The target is a globin domain-containing protein from Sphingomonas: MNVSAEQAELIADSHARFSRMAEDYAALFYHRLFDRHPFARSLFPDDMTRQVIVFRASIDALVEAIDDLPSLRPTLADLARRHVQYGVKPHHYPQVGTVLIDTFDEMSPGGFPAETRAAWEALYADVARIMLAAAYPPA

The starting design is a 68-residue minibinder: GDFYDVFDELIESAESEDEKKLLKELYKEYKEVVKTNDREARREFLRTFFEVIVQIADDSGERIILIF

Predicted complex (target, then binder):
């Protein structure tokens, strides 16, 4: 695990701030994702209402479990394999991660402190590593 | 704000009575886990939560892309 206890606290604190804002960070994320990577639109249903809610819930749960992320490996592996069926490819992972973290950064007044951004990048890298290893195992 | 708020949104967005009932039972478990502050129970709850979320998306034909 690359996320330190200090980084976990930075993530929890910043996430709590996003969660109290009137704008839904998951809705903003998808808006930006489709704007920057139009190809992604075909991976999702026409009506995004439930997808936004489900994604929000998933991120909230991930943050809740940050101090015990290894216990989620089987669940993340299963999710990653399902993403293959949806047409997700390895190169999509860094694209989504950048959009997600940029969304959080842009929602923060004055932007993220460098250490807060690094903490979210470390979390995303850990989750993506687990998922990519499960979905695209070495031959 | 917090994880309790997301449960309200999930339940409100439920597309069937079966889904709503499942989410309400999961929410009851979460409230008990928070009250007892048991790390093992919280770990198991979060694993179950993700499995339920994936199942709901599969049943509705929606696609979940967690962090990518």
């Amino acid at each position: 695990m690359n996320v330190s206890a200090e980084q976990a606290e930075l993530i929890a604190d910043s996430h709590a701030r996003f969660s109290r804002m009137a704008e839904d960070y998951a809705a903003l994320f998808y808006h930006r994702l489709f704007d920057r990577h139009p190809f992604a639109r075909s991976l999702f249903p026409d009506d995004m209402t439930r997808q936004v809610i489900v994604f929000r819930a998933s991120i909230d749960a991930l943050v809740e479990a940050i101090d015990d992320l290894p216990s989620l490996r089987p669940t993340l592996a299963d999710l990653a394999r399902r993403h293959v069926q949806y047409g997700v490819k390895p190169h999509h992972y860094p694209q989504v991660g950048t959009v997600l973290i940029d969304t959080f950064d842009e929602m923060s007044p004055g932007g993220f402190p460098a250490e807060t951004r690094a903490a979210w990048e470390a979390l995303y890298a850990d989750v993506a590593r687990i998922m990519l290893a499960a979905a695209y195992p070495p031959a | 704000g917090d994880f309790y708020d997301v449960f309200d949104e999930l339940i409100e967005s439920a597309e069937s009575e079966d889904e709503k009932k499942l989410l309400k039972e999961l929410y009851k478990e979460y409230k008990e886990v928070v009250k007892t502050n048991d790390r093992e129970a919280r770990r198991e709850f979060l694993r179950t939560f993700f499995e339920v979320i994936v199942q709901i998306a599969d049943d509705s034909g929606e696609r979940i892309i967690l962090i990518f």

The site is mostly helical. Target A57 and A61 offer a small nonpolar patch, F55, L79 and M131 belong to a larger hydrophobic region, and R50, E64 and R82 supply charges. The binder meets it mainly with its first and third helices and its C-terminal tail. All structures and outcomes here are computed, not measured, with each effect resting on a model's rating of the interface.

## Mutant 1: I64->W + I65->F

In the binder's tail, I64 rests on target V54, and I65 on target L43, F44 and H83. Does making both aromatic reduce the binder's hold?

Prediction: No, the hold is about the same, so the starting design stays.

W64 lies against target L43 and Y86, while F65 only grazes its neighbors. A gain and a loss may cancel.

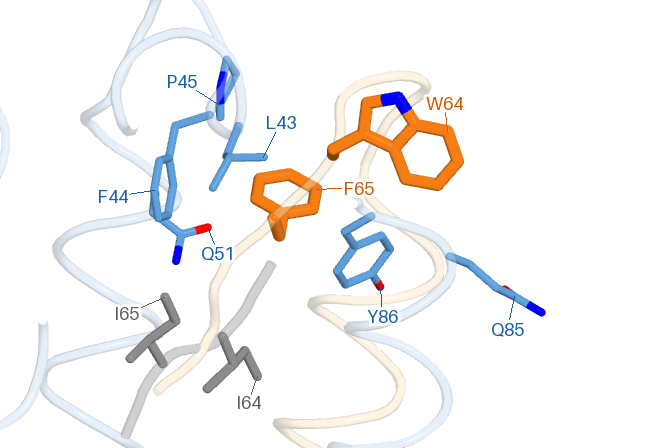
I64->W + I65->F near target L43, F44 and Y86, with old side chains gray, new ones orange and target residues blue. Only one of the repeated predictions is pictured each time, with dashes for its possible hydrogen bonds; the text goes by what most predictions agree on, which may be fewer bonds.

## Mutant 2: L66->P

Tail residue L66 touches target S58 and L79. Is proline a good or bad idea for binding?

Prediction: Good idea, modelled affinity rises. This becomes the running best.

P66 keeps only the L79 contact, so added packing is no explanation. Proline's ring may restrain the tail in a useful shape.

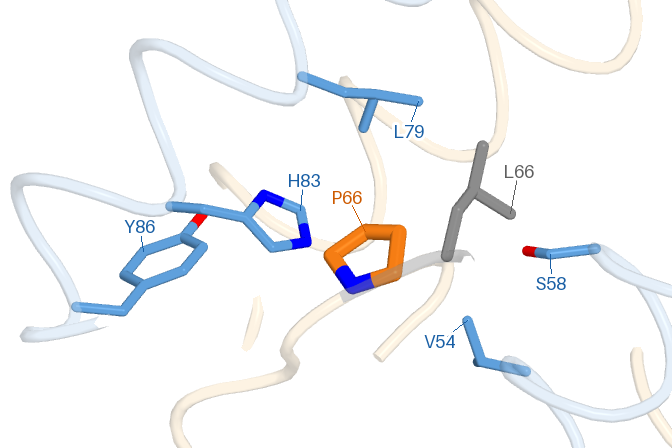
L66->P near target S58, L79 and H83.

## Mutant 3: I65->F

Binder I65 now nestles among target L43, F44, H83 and Y86, its backbone hydrogen-bonded to Q51. Does phenylalanine alone weaken the interaction?

Prediction: Yes, it weakens it.

F65 meets target F44, H83 and V88, and its backbone bond moves to H83. The third helix also loses contact with target A61 and L62, suggesting that the ring shifts the wider fit.

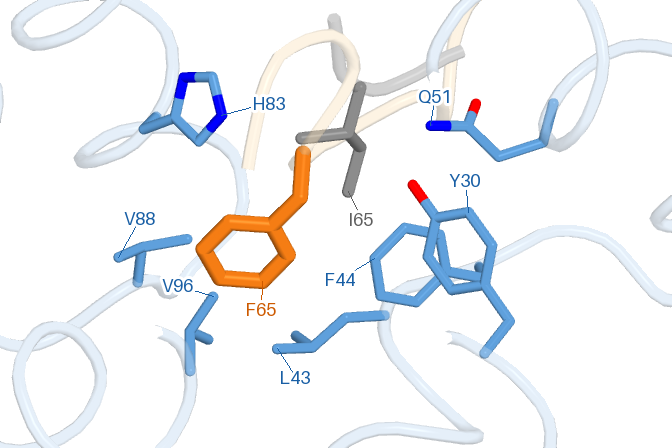
I65->F near target F44, H83 and V88.

## Mutant 4: R63->I

Tail residue R63 hydrogen-bonds to the backbone of target S42 and L43 and leans on Y86. Would isoleucine tighten or loosen the grip?

Prediction: Loosen it.

I63 touches target L43, F44, H83 and Y86, with a backbone bond to Q51. In this design, that apparently fails to replace arginine's hydrogen bonds.

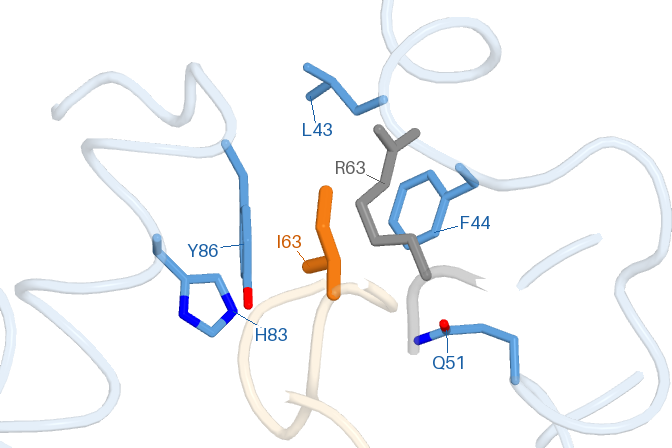
R63->I near target L43, F44 and Y86.

## Mutant 5: D5->K

D5, in the binder's first helix, has no stable target contact. Would binding be better or worse with lysine?

Prediction: Better. The edit joins the running best.

K5 has no stable partner either, though binder G1 gains a backbone bond to target E64 and binder R47 reaches target S71 and L72. Reversing the charge may suit the target's acidic D60 and E64 at a distance.

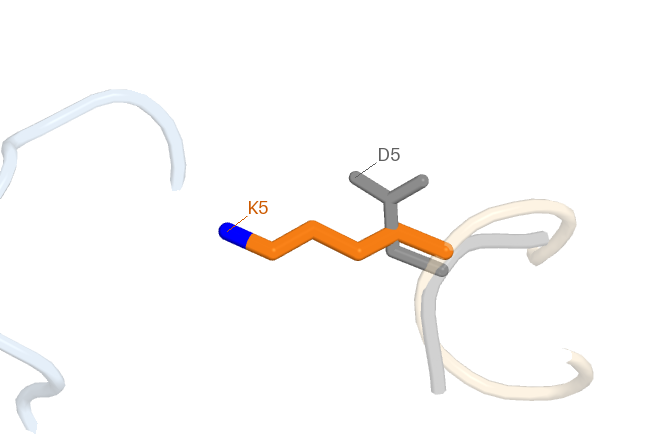
D5->K, with no target residue close enough to draw.

## Mutant 6: R63->F + P66->S

In the current tail, R63 contacts target Y86 and P66 contacts target V88. Does swapping in phenylalanine and serine improve binding?

Prediction: No, it makes binding far worse.

Both new residues merely brush the target, and binder F68 moves from target I59 and L62 to H83, V88 and V96. The tail may have lost its seating, but neither edit can be blamed alone.

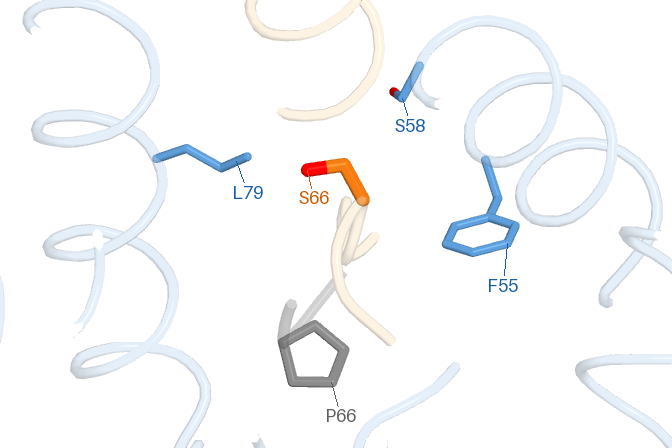
P66->S near target F55, S58 and L79.

## Mutant 7: D58->K + E62->L

D58, in the binder's third helix, forms a salt bridge with target R82, while tail residue E62 has no regular partner. Do lysine and leucine reduce the hold?

Prediction: No, the hold becomes firmer. Both edits carry forward.

L62 settles against target R50, Q51 and V54, while K58 stays against R82 despite their like charges. Leucine's new packing plausibly outweighs the lost bridge, though the edits are not tested separately.

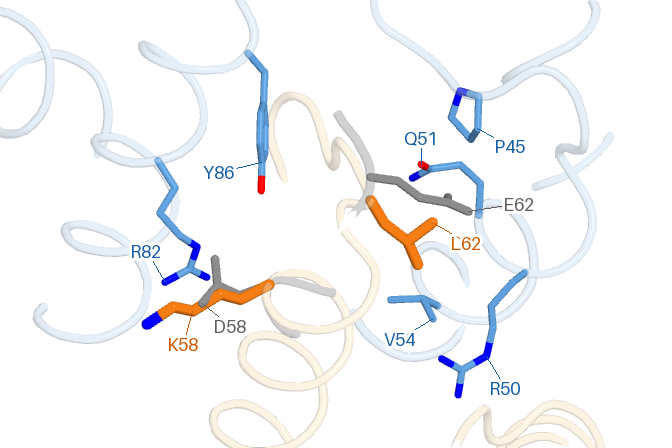
D58->K + E62->L near target R50, Q51, V54 and R82.

## Mutant 8: L10->N + I65->L

First-helix L10 covers target I53 and A57, and the backbone of binder I65 bonds to target H83. Asparagine and leucine here: good idea or bad?

Prediction: Bad idea; computed binding drops sharply.

N10 keeps only I53, whereas L65 retains its bond and adds target L79. A polar amide on a nonpolar patch is the likelier culprit, but the pairing leaves that unproven.

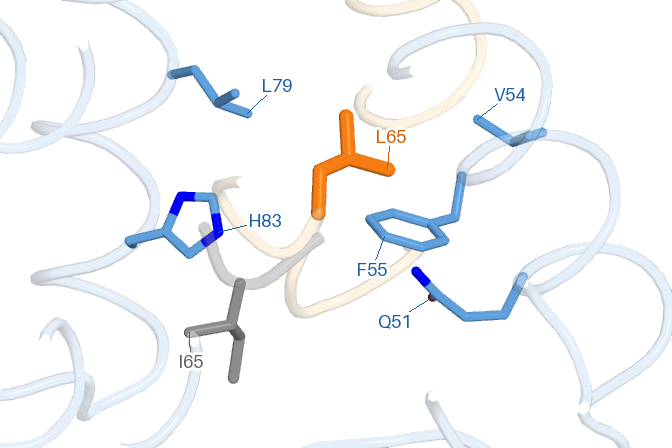
I65->L near target F55, L79 and H83.

## Mutant 9: R63->I

Binder R63 now lies against target L43, F44 and Y86, with hydrogen bonds to the L43 backbone and, through its own backbone, to Q51. Does isoleucine weaken the interaction in this setting?

Prediction: No, it is essentially unaffected. The running best stands.

I63 loses the L43 bond, keeps the rest and adds target H83. Unlike in mutant 4, arginine already sits much as isoleucine does, which may explain the different result.

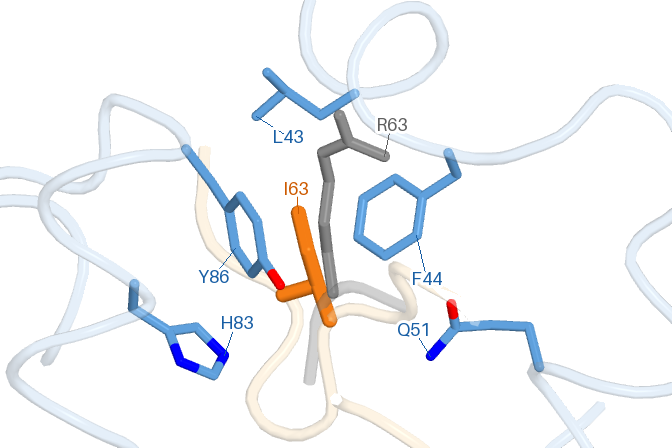
R63->I near target L43, Q51 and H83.

## Mutant 10: G1->S

The binder's first residue makes a backbone hydrogen bond to target E64. Would serine tighten or loosen the grip?

Prediction: Neither, likely. Glycine stays.

S1 only skims E64, suggesting that this bond at the chain's end contributes little.

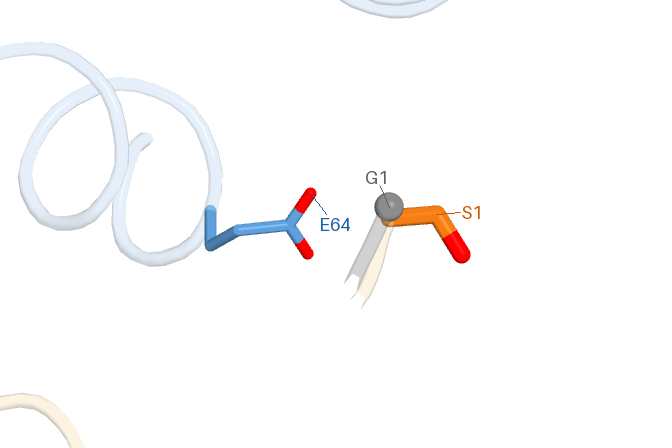
G1->S near target E64.

## Mutant 11: F3->L + P66->L

Binder F3, just before the first helix, spans target D60, A61 and E64, while P66 now touches target V96. Would two leucines bind better or worse?

Prediction: Neither, binding should be similar. The pair is not kept.

L3 retains D60 and E64, and L66 lightly touches target residues including F55, L62 and M131. Proline may matter less by now, or the edits may offset each other.

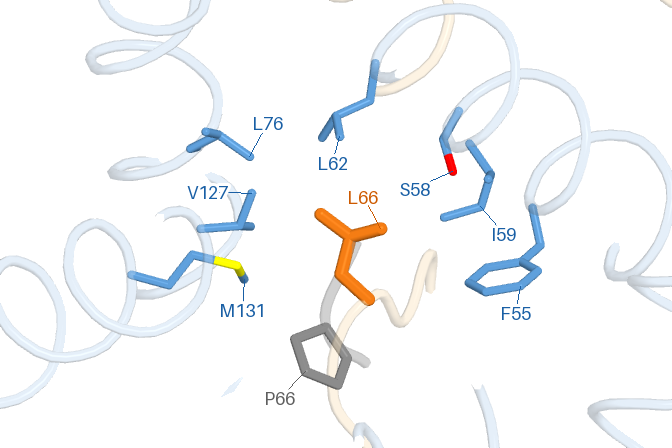
P66->L near target F55, L62 and M131.

## Mutant 12: E15->F + K58->Q

E15, in the loop after the binder's first helix, rests on target R50, and K58 sits against target R82. Do phenylalanine and glutamine improve binding?

Prediction: No, they make it worse.

Both contacts persist and the like-charge pairing at R82 disappears, so these contacts do not explain the drop. Perhaps R50 prefers an acidic neighbor.

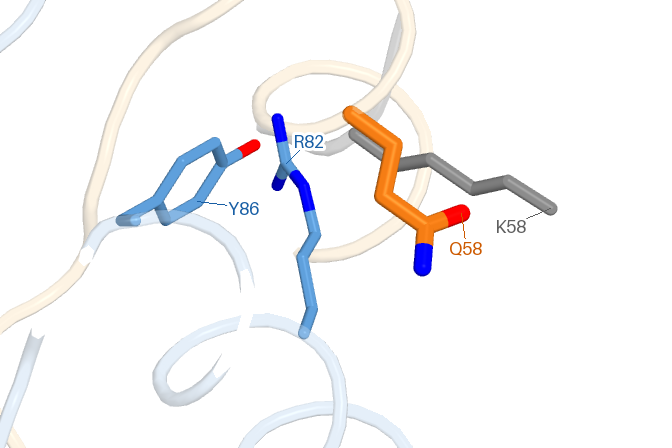
K58->Q near target R82 and Y86.

## Mutant 13: F3->M

The ring of binder F3 lies across target D60, A61 and E64. Does methionine reduce the hold?

Prediction: Yes, the hold is reduced.

M3 reaches only E64. A flexible, unbranched chain probably covers this surface less well than phenylalanine, or than the leucine of mutant 11.

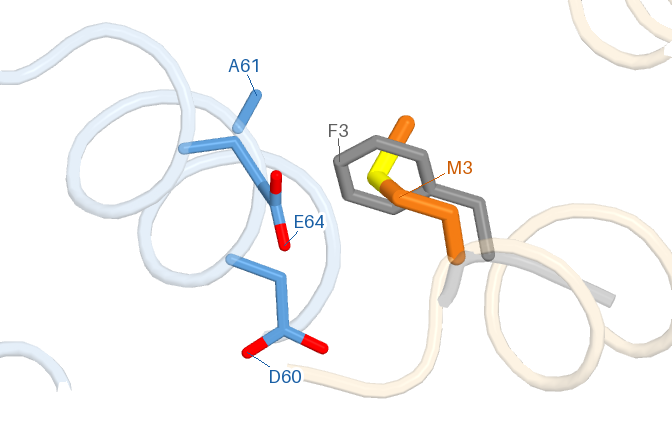
F3->M near target D60, A61 and E64.

## Mutant 14: R63->P

Binder R63 still contacts target L43, F44, Q51 and Y86. Does proline weaken the interaction?

Prediction: No, it is essentially unchanged. Arginine stays.

P63 gives up L43 but keeps F44, Y86 and the backbone bond to Q51. Those shared contacts seem sufficient in this version of the tail.

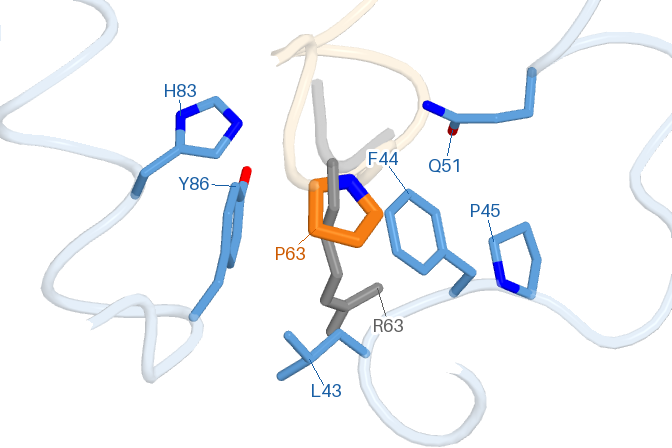
R63->P near target F44, Q51 and Y86.

## Mutant 15: I64->F + P66->L

Binder I64 makes only glancing contacts around target V54, F55 and L79, and P66 meets target V96. Would phenylalanine and leucine tighten or loosen the grip?

Prediction: Probably neither, and the running best stands.

F64 fits against target V54, F55, S58 and L79 with a backbone bond to H83, and L66 reaches target M131. Fuller packing apparently adds little here.

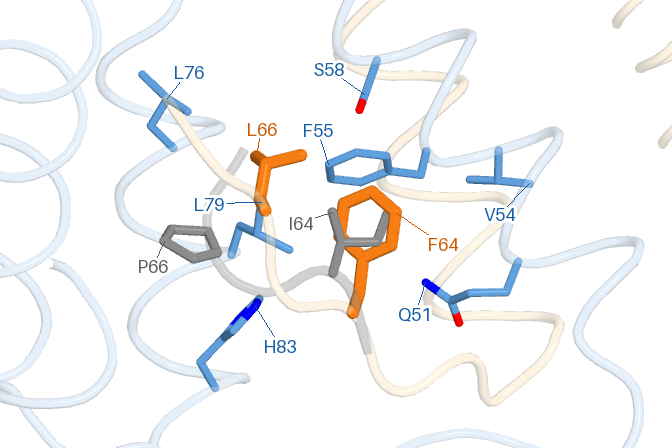
I64->F + P66->L near target V54, F55, L79 and H83.

## Mutant 16: I64->L + I65->P

Beside the loosely seated I64, binder I65 bonds through its backbone to target H83. Would leucine and proline make the grip tighter or looser?

Prediction: Neither, likely. The edits are not kept.

L64 contacts target V54, F55 and L79. P65, which has no backbone NH, loses the H83 bond but touches target F55, so packing may compensate.

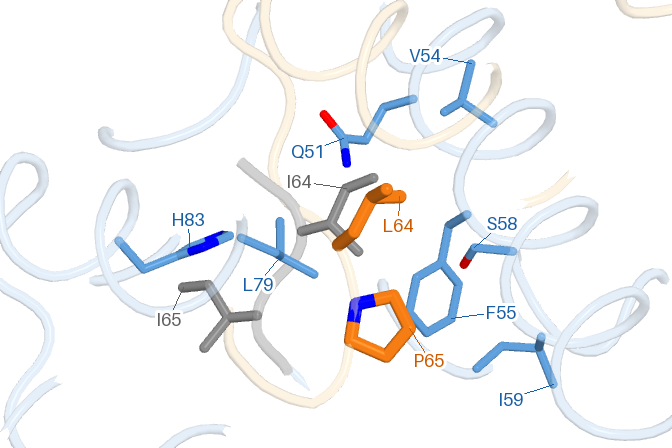
I64->L + I65->P near target V54, F55 and L79.

## What this target wants

The overall best is mutant 7, carrying D5->K + D58->K + E62->L + P66 from the L66->P edit. It is predicted to bind far better than the start, with a confidently modelled interface.

Its sequence is: GDFYKVFDELIESAESEDEKKLLKELYKEYKEVVKTNDREARREFLRTFFEVIVQIAKDSGLRIIPIF

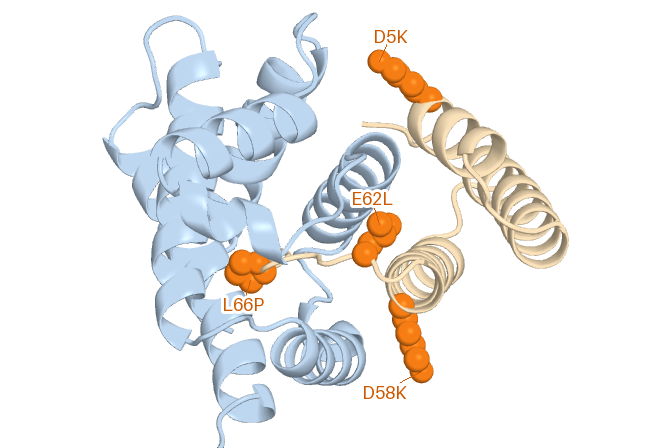
The final complex, with the target pale blue, the binder pale orange and side chains that differ from the start as orange spheres.

The predictions favor nonpolar cover along the target helix bearing I53, A57 and A61, with phenylalanine at binder position 3 and probably leucine at 10. Binder L46, F49 and F50 extend that cover, and binder E19 and R42 form salt bridges with target R50 and E64, though none of these is tested. Lysine is favored over aspartate at binder position 5, even without direct contact.

Toward the tail, the predictions favor K58 and L62 together. Proline at 66 helps when introduced, although leucine is tolerated in later pairs. Position 63 eventually accepts arginine, isoleucine or proline, each touching target F44 and Y86, while extra bulk at 64 brings no evident gain.

They disfavor methionine at 3, phenylalanine alone at 65, and the pair E15->F + K58->Q. The largest predicted losses come from the two pairs that put a small polar residue on a nonpolar contact, at binder position 10 or 66.